The target is a protein annotated as a catalase, possibly a single domain of it. Its binding site is a largely helical surface rich in aromatic side chains, bordered by a short polar loop.

Target sequence: MSYQYDRYLAQHKSNVEAGFRWLQKNLPEITEGSGAEHNIVFAHDQSKTEPDEYGPYDIYFYGGNRSYGVVEDFRKAWLLHIHRNPHHWQYWVLINDDPEEGEIILEMPYCYILEMICDWWSFSWFKGNLLEIFSWYEERKSYIKLHPNTRRLVEDILGRIKNKLGEVIVNEINR

The starting design is a 64-residue minibinder: MKKYTKEEALELIEKLKTGTEKEKIDVLYVDVDINDPPGDPSPPALKKDVKKGIKLLREQIAKL

This is the structural model for those sequences.
Amino acid sequence: MSYQYDRYLAQHKSNVEAGFRWLQKNLPEITEGSGAEHNIVFAHDQSKTEPDEYGPYDIYFYGGNRSYGVVEDFRKAWLLHIHRNPHHWQYWVLINDDPEEGEIILEMPYCYILEMICDWWSFSWFKGNLLEIFSWYEERKSYIKLHPNTRRLVEDILGRIKNKLGEVIVNEINR
Amino acid sequence: MKKYTKEEALELIEKLKTGTEKEKIDVLYVDVDINDPPGDPSPPALKKDVKKGIKLLREQIAKL
Repeated sequence: MSYQYDRYLAQHKSNVEAGFRWLQKNLPEITEGSGAEHNIVFAHDQSKTEPDEYGPYDIYFYGGNRSYGVVEDFRKAWLLHIHRNPHHWQYWVLINDDPEEGEIILEMPYCYILEMICDWWSFSWFKGNLLEIFSWYEERKSYIKLHPNTRRLVEDILGRIKNKLGEVIVNEINR
Repeated sequence: MKKYTKEEALELIEKLKTGTEKEKIDVLYVDVDINDPPGDPSPPALKKDVKKGIKLLREQIAKL
């Protein structure tokens, strides 16, 4: 059991919550009635404490050895994590057994869209640069497989965050 | 990154070019140790890291 990994998990959860609380204060129209608070604030990534996720993640991050076996165990734990947690877009990608049918991309429920955005944004909060998510998203969006309705909501929410951050920054300079 | 002799670096480059997935992973993340993981995990970026590893090993050879 790693104190380094436990501290990482606690910090990550804190940064996910910080993003959500910022949204509640500054963009209440996107959080009120969303049903997202419990998942974001209390339940986020609880599966990472399960032995089949915790051990492989801890060893990969802080075990000092990233051999093929460690990487493979981490890949299996990552697969479990994305299939246990609907705030990951991969959860909503159904791979058809029939190759003629290809992939089916399902809509994400709104509460999980908010959790996904807060999860992404947590790295901006960790680094102290709240604007970093926007360039990150633009670099990754062609790879992130979202249903068109989900993508419209994601981009609407990101746009609202960006505009509100611009207002907050300008107001602080003018004060 | 560790310092290698020219012969060692060339062998590692060859493994990165033509090795099995296991060989490439072990070269990149055990021998060369090309990346510490960032905060939140993602799978290793093997294709990108192979290119980066070859570049860094070639740069080391060029200094010899």

Swaps are always in the binder, and abbreviated residues are the target's unless stated otherwise. Initially, the binder's second helix lies against Arg66, Ser67, Tyr68 and Val71, while the following loop reaches Tyr60, Phe61, Phe74 and Trp78. All structures, and all judgements of whether a swap strengthens, weakens or preserves binding, come from computation rather than measurement.

The first mutant changes glutamate 21 to arginine and proline 44 to leucine. The glutamate touches Tyr68 and forms a salt bridge with Arg75, and the proline sits among Tyr60, Val71 and Phe74. Predicted affinity is lower than for the starting design, which remains the current lead. No reliable binding mode emerges; repulsion from Arg75 or a poorly fitting leucine could be responsible.

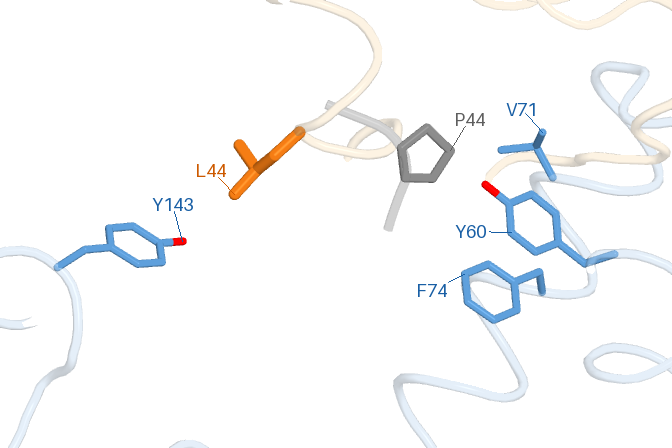
Proline 44 to leucine, overlaid on the earlier pose near Tyr60, Val71 and Phe74, with the old side chain gray, the new one orange and target residues blue. Dashes in these pictures mark polar contacts in a single prediction; some don't hold up in repeat predictions, and the text doesn't count them.

Next come valine 30 to proline, aspartate 40 to glutamate and proline 41 to alanine. The valine touches Ser67, the aspartate bonds to Tyr8 and Lys48, and the proline meets Tyr57, Phe61 and Phe74. The modelled interaction gets weaker, and the binder's placement is uncertain. Proline lacks a backbone NH and may disturb the helix at position 30.

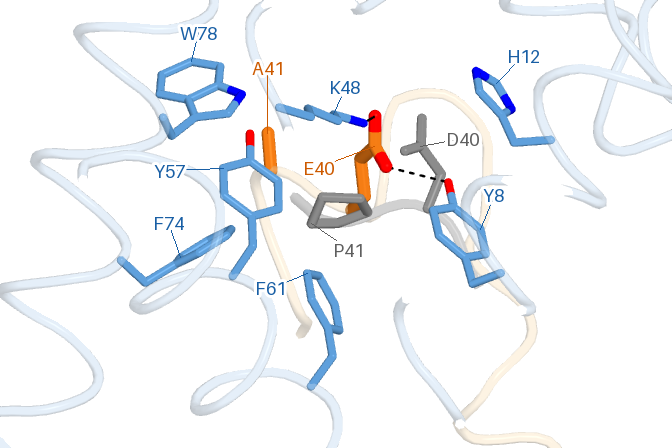
Aspartate 40 to glutamate and proline 41 to alanine, near Tyr8, Lys48 and Phe61.

Asparagine 35 to phenylalanine alters a loop residue that grazes Arg66, and leucine 64 to glutamine alters one outside the interface. Predicted affinity is higher, and this mutant becomes the current lead. The new ring rests against Phe61 and Arg66, and binder Ser42 gains contact with Trp78. Aromatic packing is the likelier cause, although the swaps are not separated.

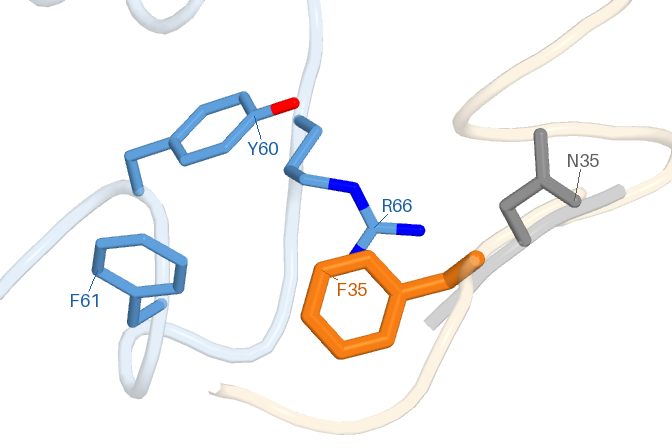
Asparagine 35 to phenylalanine, beside Tyr60, Phe61 and Arg66.

In the helix, isoleucine 25 to serine is paired with leucine 28 to alanine. Only the isoleucine has steady partners, Tyr68 and Val71. The modelled interaction gets much weaker, so the lead stands. Without a dependable pose, the contacts cannot explain the loss.

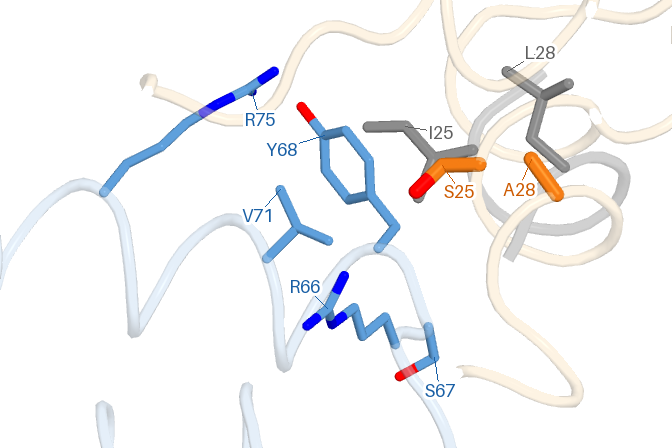
Isoleucine 25 to serine and leucine 28 to alanine, near Tyr68 and Val71.

Another mutant changes isoleucine 25 to methionine and tyrosine 29 to phenylalanine, the tyrosine lying against Arg66. Predicted affinity is far lower, and the complex is poorly defined. The greater flexibility of methionine or the missing tyrosine hydroxyl may contribute.

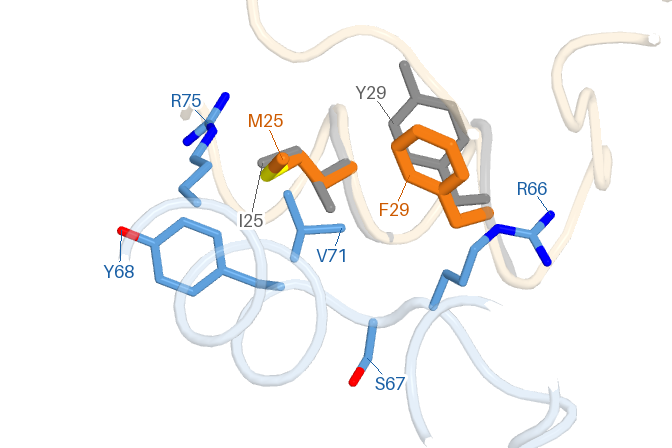
Isoleucine 25 to methionine and tyrosine 29 to phenylalanine, overlaid on the earlier pose near Arg66, Tyr68 and Val71.

Glutamate 21 to tyrosine comes with aspartate 26 to serine. The glutamate meets Tyr68 and Arg75, while the aspartate hydrogen-bonds to the Tyr68 backbone. The result is a much weaker modelled interaction with no settled geometry. Serine may be too short for that bond, and tyrosine cannot form the salt bridge.

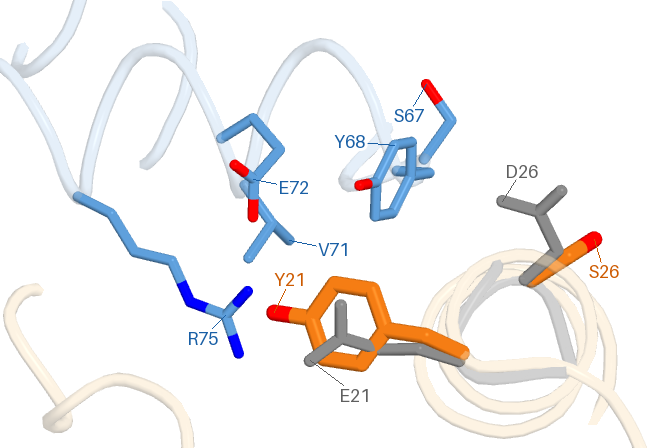
Glutamate 21 to tyrosine and aspartate 26 to serine, overlaid on the earlier pose near Tyr68 and Arg75.

A loop mutant combines isoleucine 34 to valine, proline 41 to glutamine and serine 42 to lysine. The isoleucine brushes Arg66, the proline now meets Phe123, and both proline and serine engage Trp78. Predicted affinity is lower. The glutamine hydrogen-bonds to Tyr8 and Lys48, but the lysine approaches Arg140, and that repulsion may outweigh the added bonds.

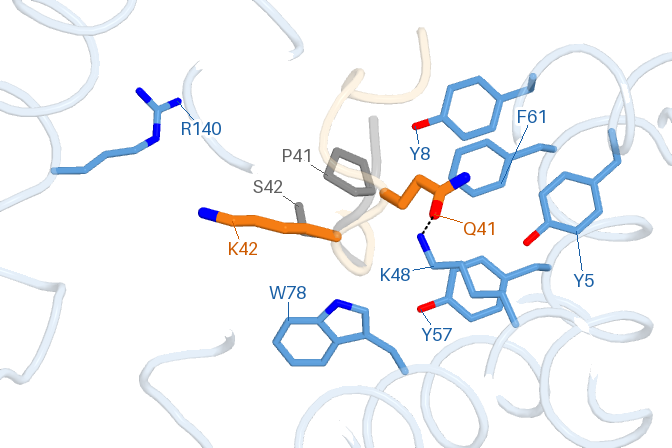
Proline 41 to glutamine and serine 42 to lysine, with Tyr8, Lys48, Trp78 and Arg140.

The next swaps are leucine 28 to alanine, proline 38 to leucine and alanine 45 to asparagine. Of the old residues, only the proline steadily touches the target, at Tyr62. The modelled interaction gets much stronger, and all three enter the current lead. The new leucine lies against Phe126 and binder Val30 reaches Arg66, though binder Pro41 loses its backbone bond to Trp78. Hydrophobic contact with Phe126 is a plausible cause, but it is not tested alone.

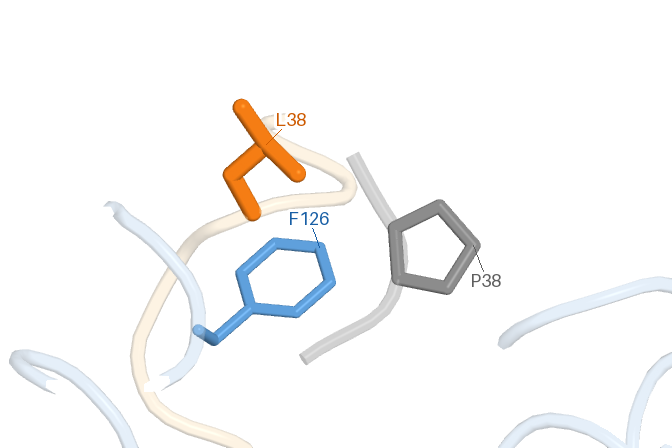
Proline 38 to leucine beside Phe126, with the old binder overlaid on the new pose.

Valine 30 to proline is then combined with proline 41 to tyrosine. The valine contacts Arg66 and Ser67, and the proline Phe123. Predicted affinity is much lower, with no trustworthy pose. The helix may be distorted just as the loop loses a rigid residue.

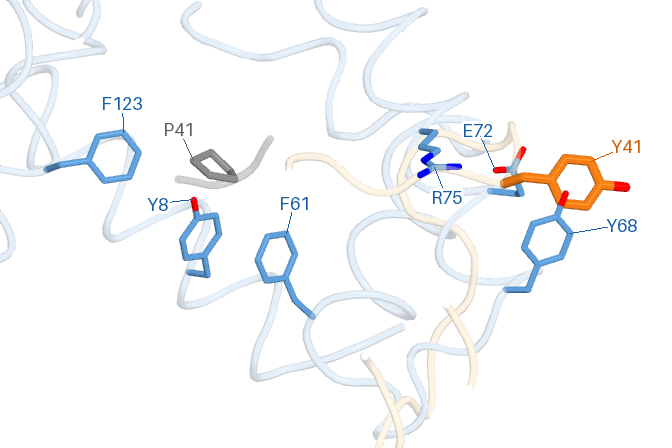
Proline 41 to tyrosine, overlaid on the earlier pose with Tyr8, Phe61 and Phe123.

Glutamate 21 to valine, lysine 22 to leucine and leucine 38 to glycine replace two neighbours of Tyr68 and the partner of Phe126. The modelled interaction gets far weaker, and the binder cannot be placed reliably. Glycine offers Phe126 no side chain, though losing the helix charges may also matter.

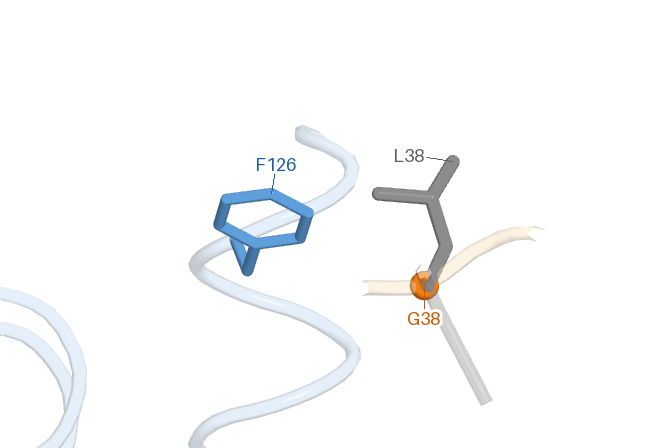
Leucine 38 to glycine, overlaid on the earlier pose beside Phe126.

Tyrosine 29 to tryptophan and proline 41 to alanine alter the contacts with Arg66 and Phe123, respectively. This mutant has a much lower predicted affinity. The tryptophan meets Val71 instead, the alanine only skims Trp136, and binder residues 42, 43 and 44 lose Trp78, Arg75 and Phe74. The loop appears to be partly unseated.

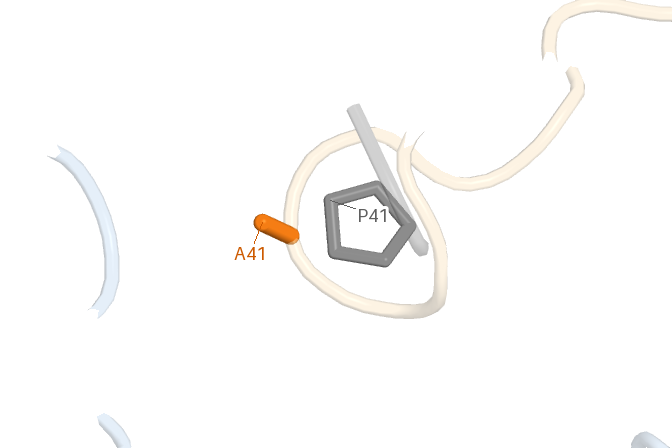
Proline 41 to alanine, with the old binder overlaid on the new pose and no target residue near enough to draw.

Aspartate 40 to phenylalanine accompanies serine 42 to leucine. The aspartate by now has no steady partner, whereas the serine rests on Trp78. The modelled interaction gets much weaker. Phenylalanine reaches Phe123, but leucine merely grazes Arg140, and binder Val30 and Pro43 lose Arg66 and Arg75. The added aromatic contact apparently cannot compensate.

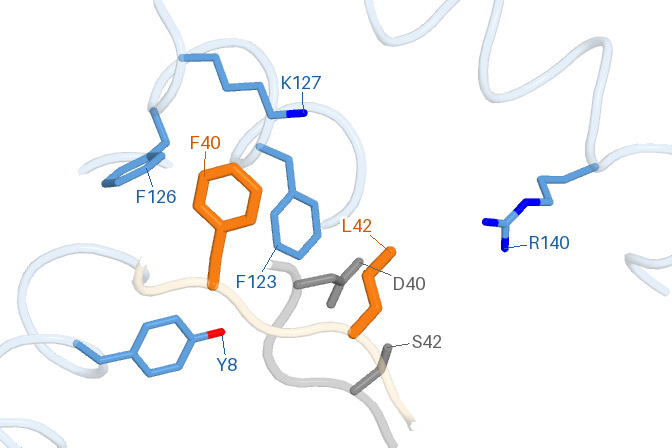
Aspartate 40 to phenylalanine and serine 42 to leucine near Phe123 and Arg140, with the old binder overlaid on the new pose.

Valine 30 to tyrosine, aspartate 40 to glutamate and serine 42 to glutamate follow, affecting the valine's contacts with Arg66 and Ser67 and the serine's with Trp78. Predicted affinity is far lower, and no clear arrangement is found. Positions 30 and 42 may have little room for larger side chains.

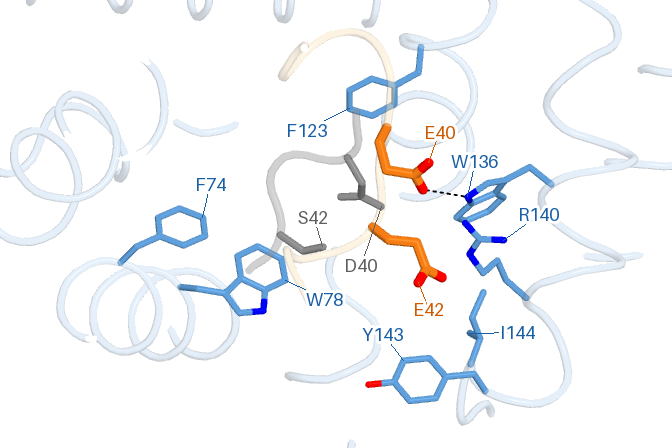
Aspartate 40 and serine 42 each changed to glutamate, near Trp78, Phe123 and Arg140.

Isoleucine 25 to serine returns, now with valine 32 to leucine. The isoleucine touches Tyr68 and Val71, and the valine has no lasting contact. The modelled interaction gets stronger, making this the current lead. Serine retains Tyr68, leucine stays off the target, and binder Phe35 gains Tyr60 while binder Val30 loses Arg66. These contacts do not clearly explain the gain. The lead now holds both serine 25 and alanine 28, a pair that fared badly earlier, so their effect seems to depend on the surrounding sequence.

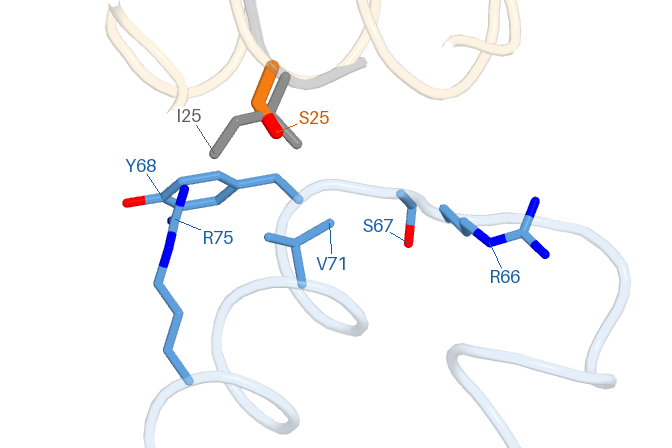
Isoleucine 25 to serine, near Tyr68 and Val71.

Lysine 22 to glutamate, serine 25 to isoleucine and aspartate 26 to asparagine all change partners of Tyr68. Predicted affinity is lower. Each new residue keeps that contact and isoleucine regains Val71, but binder Glu21 loses Tyr68 and binder Phe35 loses Tyr60. The altered charges or added bulk may shift the helix.

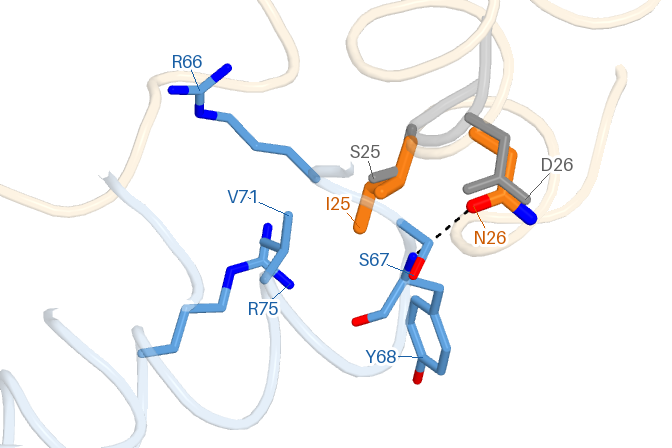
Serine 25 to isoleucine and aspartate 26 to asparagine, near Ser67, Tyr68 and Val71.

Lysine 22 to phenylalanine is tried with proline 44 to tryptophan. The lysine lies along Tyr68, and the proline among Tyr60, Val71 and Phe74. A far weaker modelled interaction results, without a credible pose. Tryptophan is probably too large for the proline's niche, consistent with the earlier leucine mutant.

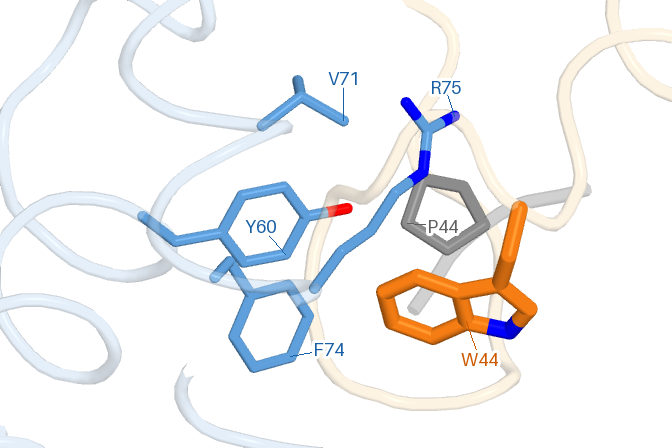
Proline 44 to tryptophan, overlaid on the earlier pose among Tyr60, Val71 and Phe74.

Serine 25 to tryptophan and valine 30 to glutamine replace residues facing Tyr68 and Ser67. Predicted affinity is much lower, and the binding mode is unresolved. A bulky indole could hold the helix away from the target.

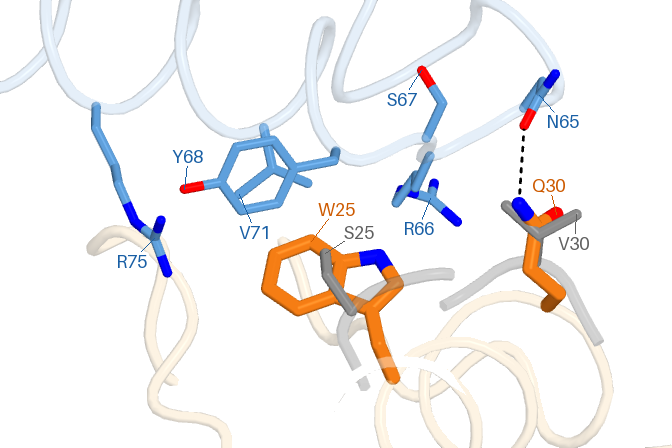
Serine 25 to tryptophan and valine 30 to glutamine, near Ser67, Tyr68 and Val71.

Valine 30 to aspartate joins phenylalanine 35 to tryptophan. The valine touches Ser67, and the phenylalanine Tyr60, Phe61 and Arg66. The modelled interaction gets weaker. Aspartate hydrogen-bonds to the Arg66 backbone, but tryptophan misses Tyr60, and binder Tyr29, Leu38 and Pro44 lose Arg66, Phe126 and Tyr60, respectively. New hydrogen bonds seem not to repay the lost packing.

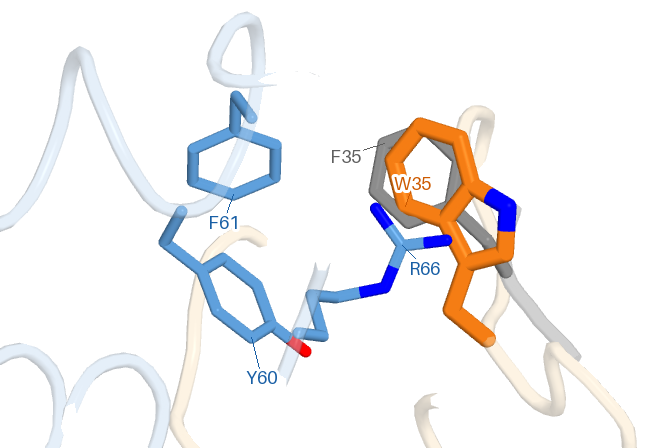
Phenylalanine 35 to tryptophan, beside Tyr60, Phe61 and Arg66.

Glutamate 21 to asparagine, lysine 22 to arginine and tyrosine 29 to leucine change two residues on Tyr68 and one on Arg66. Predicted affinity is far lower. Arginine keeps Tyr68, but asparagine scarcely reaches it, and leucine only brushes Arg66 and Val71. Thinner packing along the helix is the likely cost.

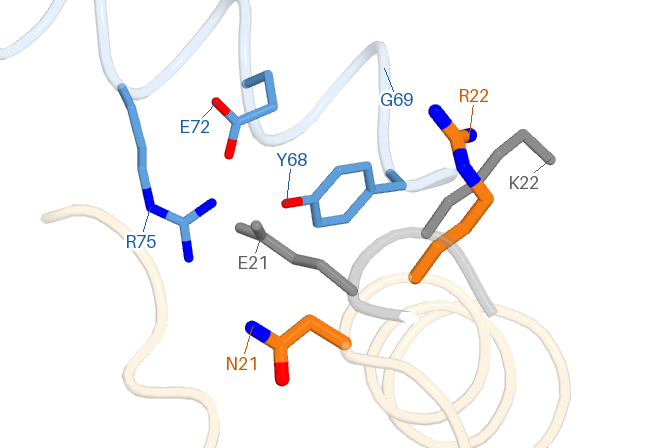
Glutamate 21 to asparagine and lysine 22 to arginine, near Tyr68, Glu72 and Arg75.

The best design overall therefore carries binder residues Ser25, Ala28, Leu32, Phe35, Leu38, Asn45 and Gln64. Its interface is confidently modelled, and its predicted affinity is far higher than that of the starting design.

Final sequence: MKKYTKEEALELIEKLKTGTEKEKSDVAYVDLDIFDPLGDPSPPNLKKDVKKGIKLLREQIAKQ

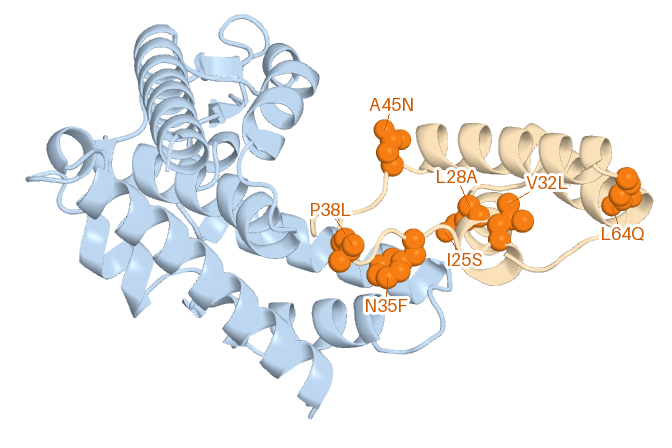
The final complex, with the target pale blue, the binder pale orange and side chains that differ from the start as orange spheres.

The predictions favor a binder whose helix fits closely around Tyr68 and whose loop covers the aromatic surface. In the helix, binder Glu21, Lys22 and Ser25 lie against Tyr68, and binder Asp26 hydrogen-bonds to its backbone. Binder Tyr29 and the compact Val30 cover Arg66 and Ser67, and binder Asp33 adds a salt bridge to Arg66. In the loop, the favored side chains are a phenyl ring at 35 for Tyr60, Phe61 and Arg66, an aliphatic residue at 38 for Phe126, and a small residue at 42 for Trp78. Prolines at 41, 43 and 44 supply rigid, nonpolar contact with Phe123, Trp78, Phe74 and Tyr60.

Since every mutant combines swaps, the cautions are inferences. The predictions disfavor proline at 30, tryptophan at 25, 29 or 35, larger residues at 42 or 44, and replacement of binder Glu21, Tyr29 or Pro41. They also suggest that extra hydrogen bonds are a poor trade for established packing against the target's aromatic rings.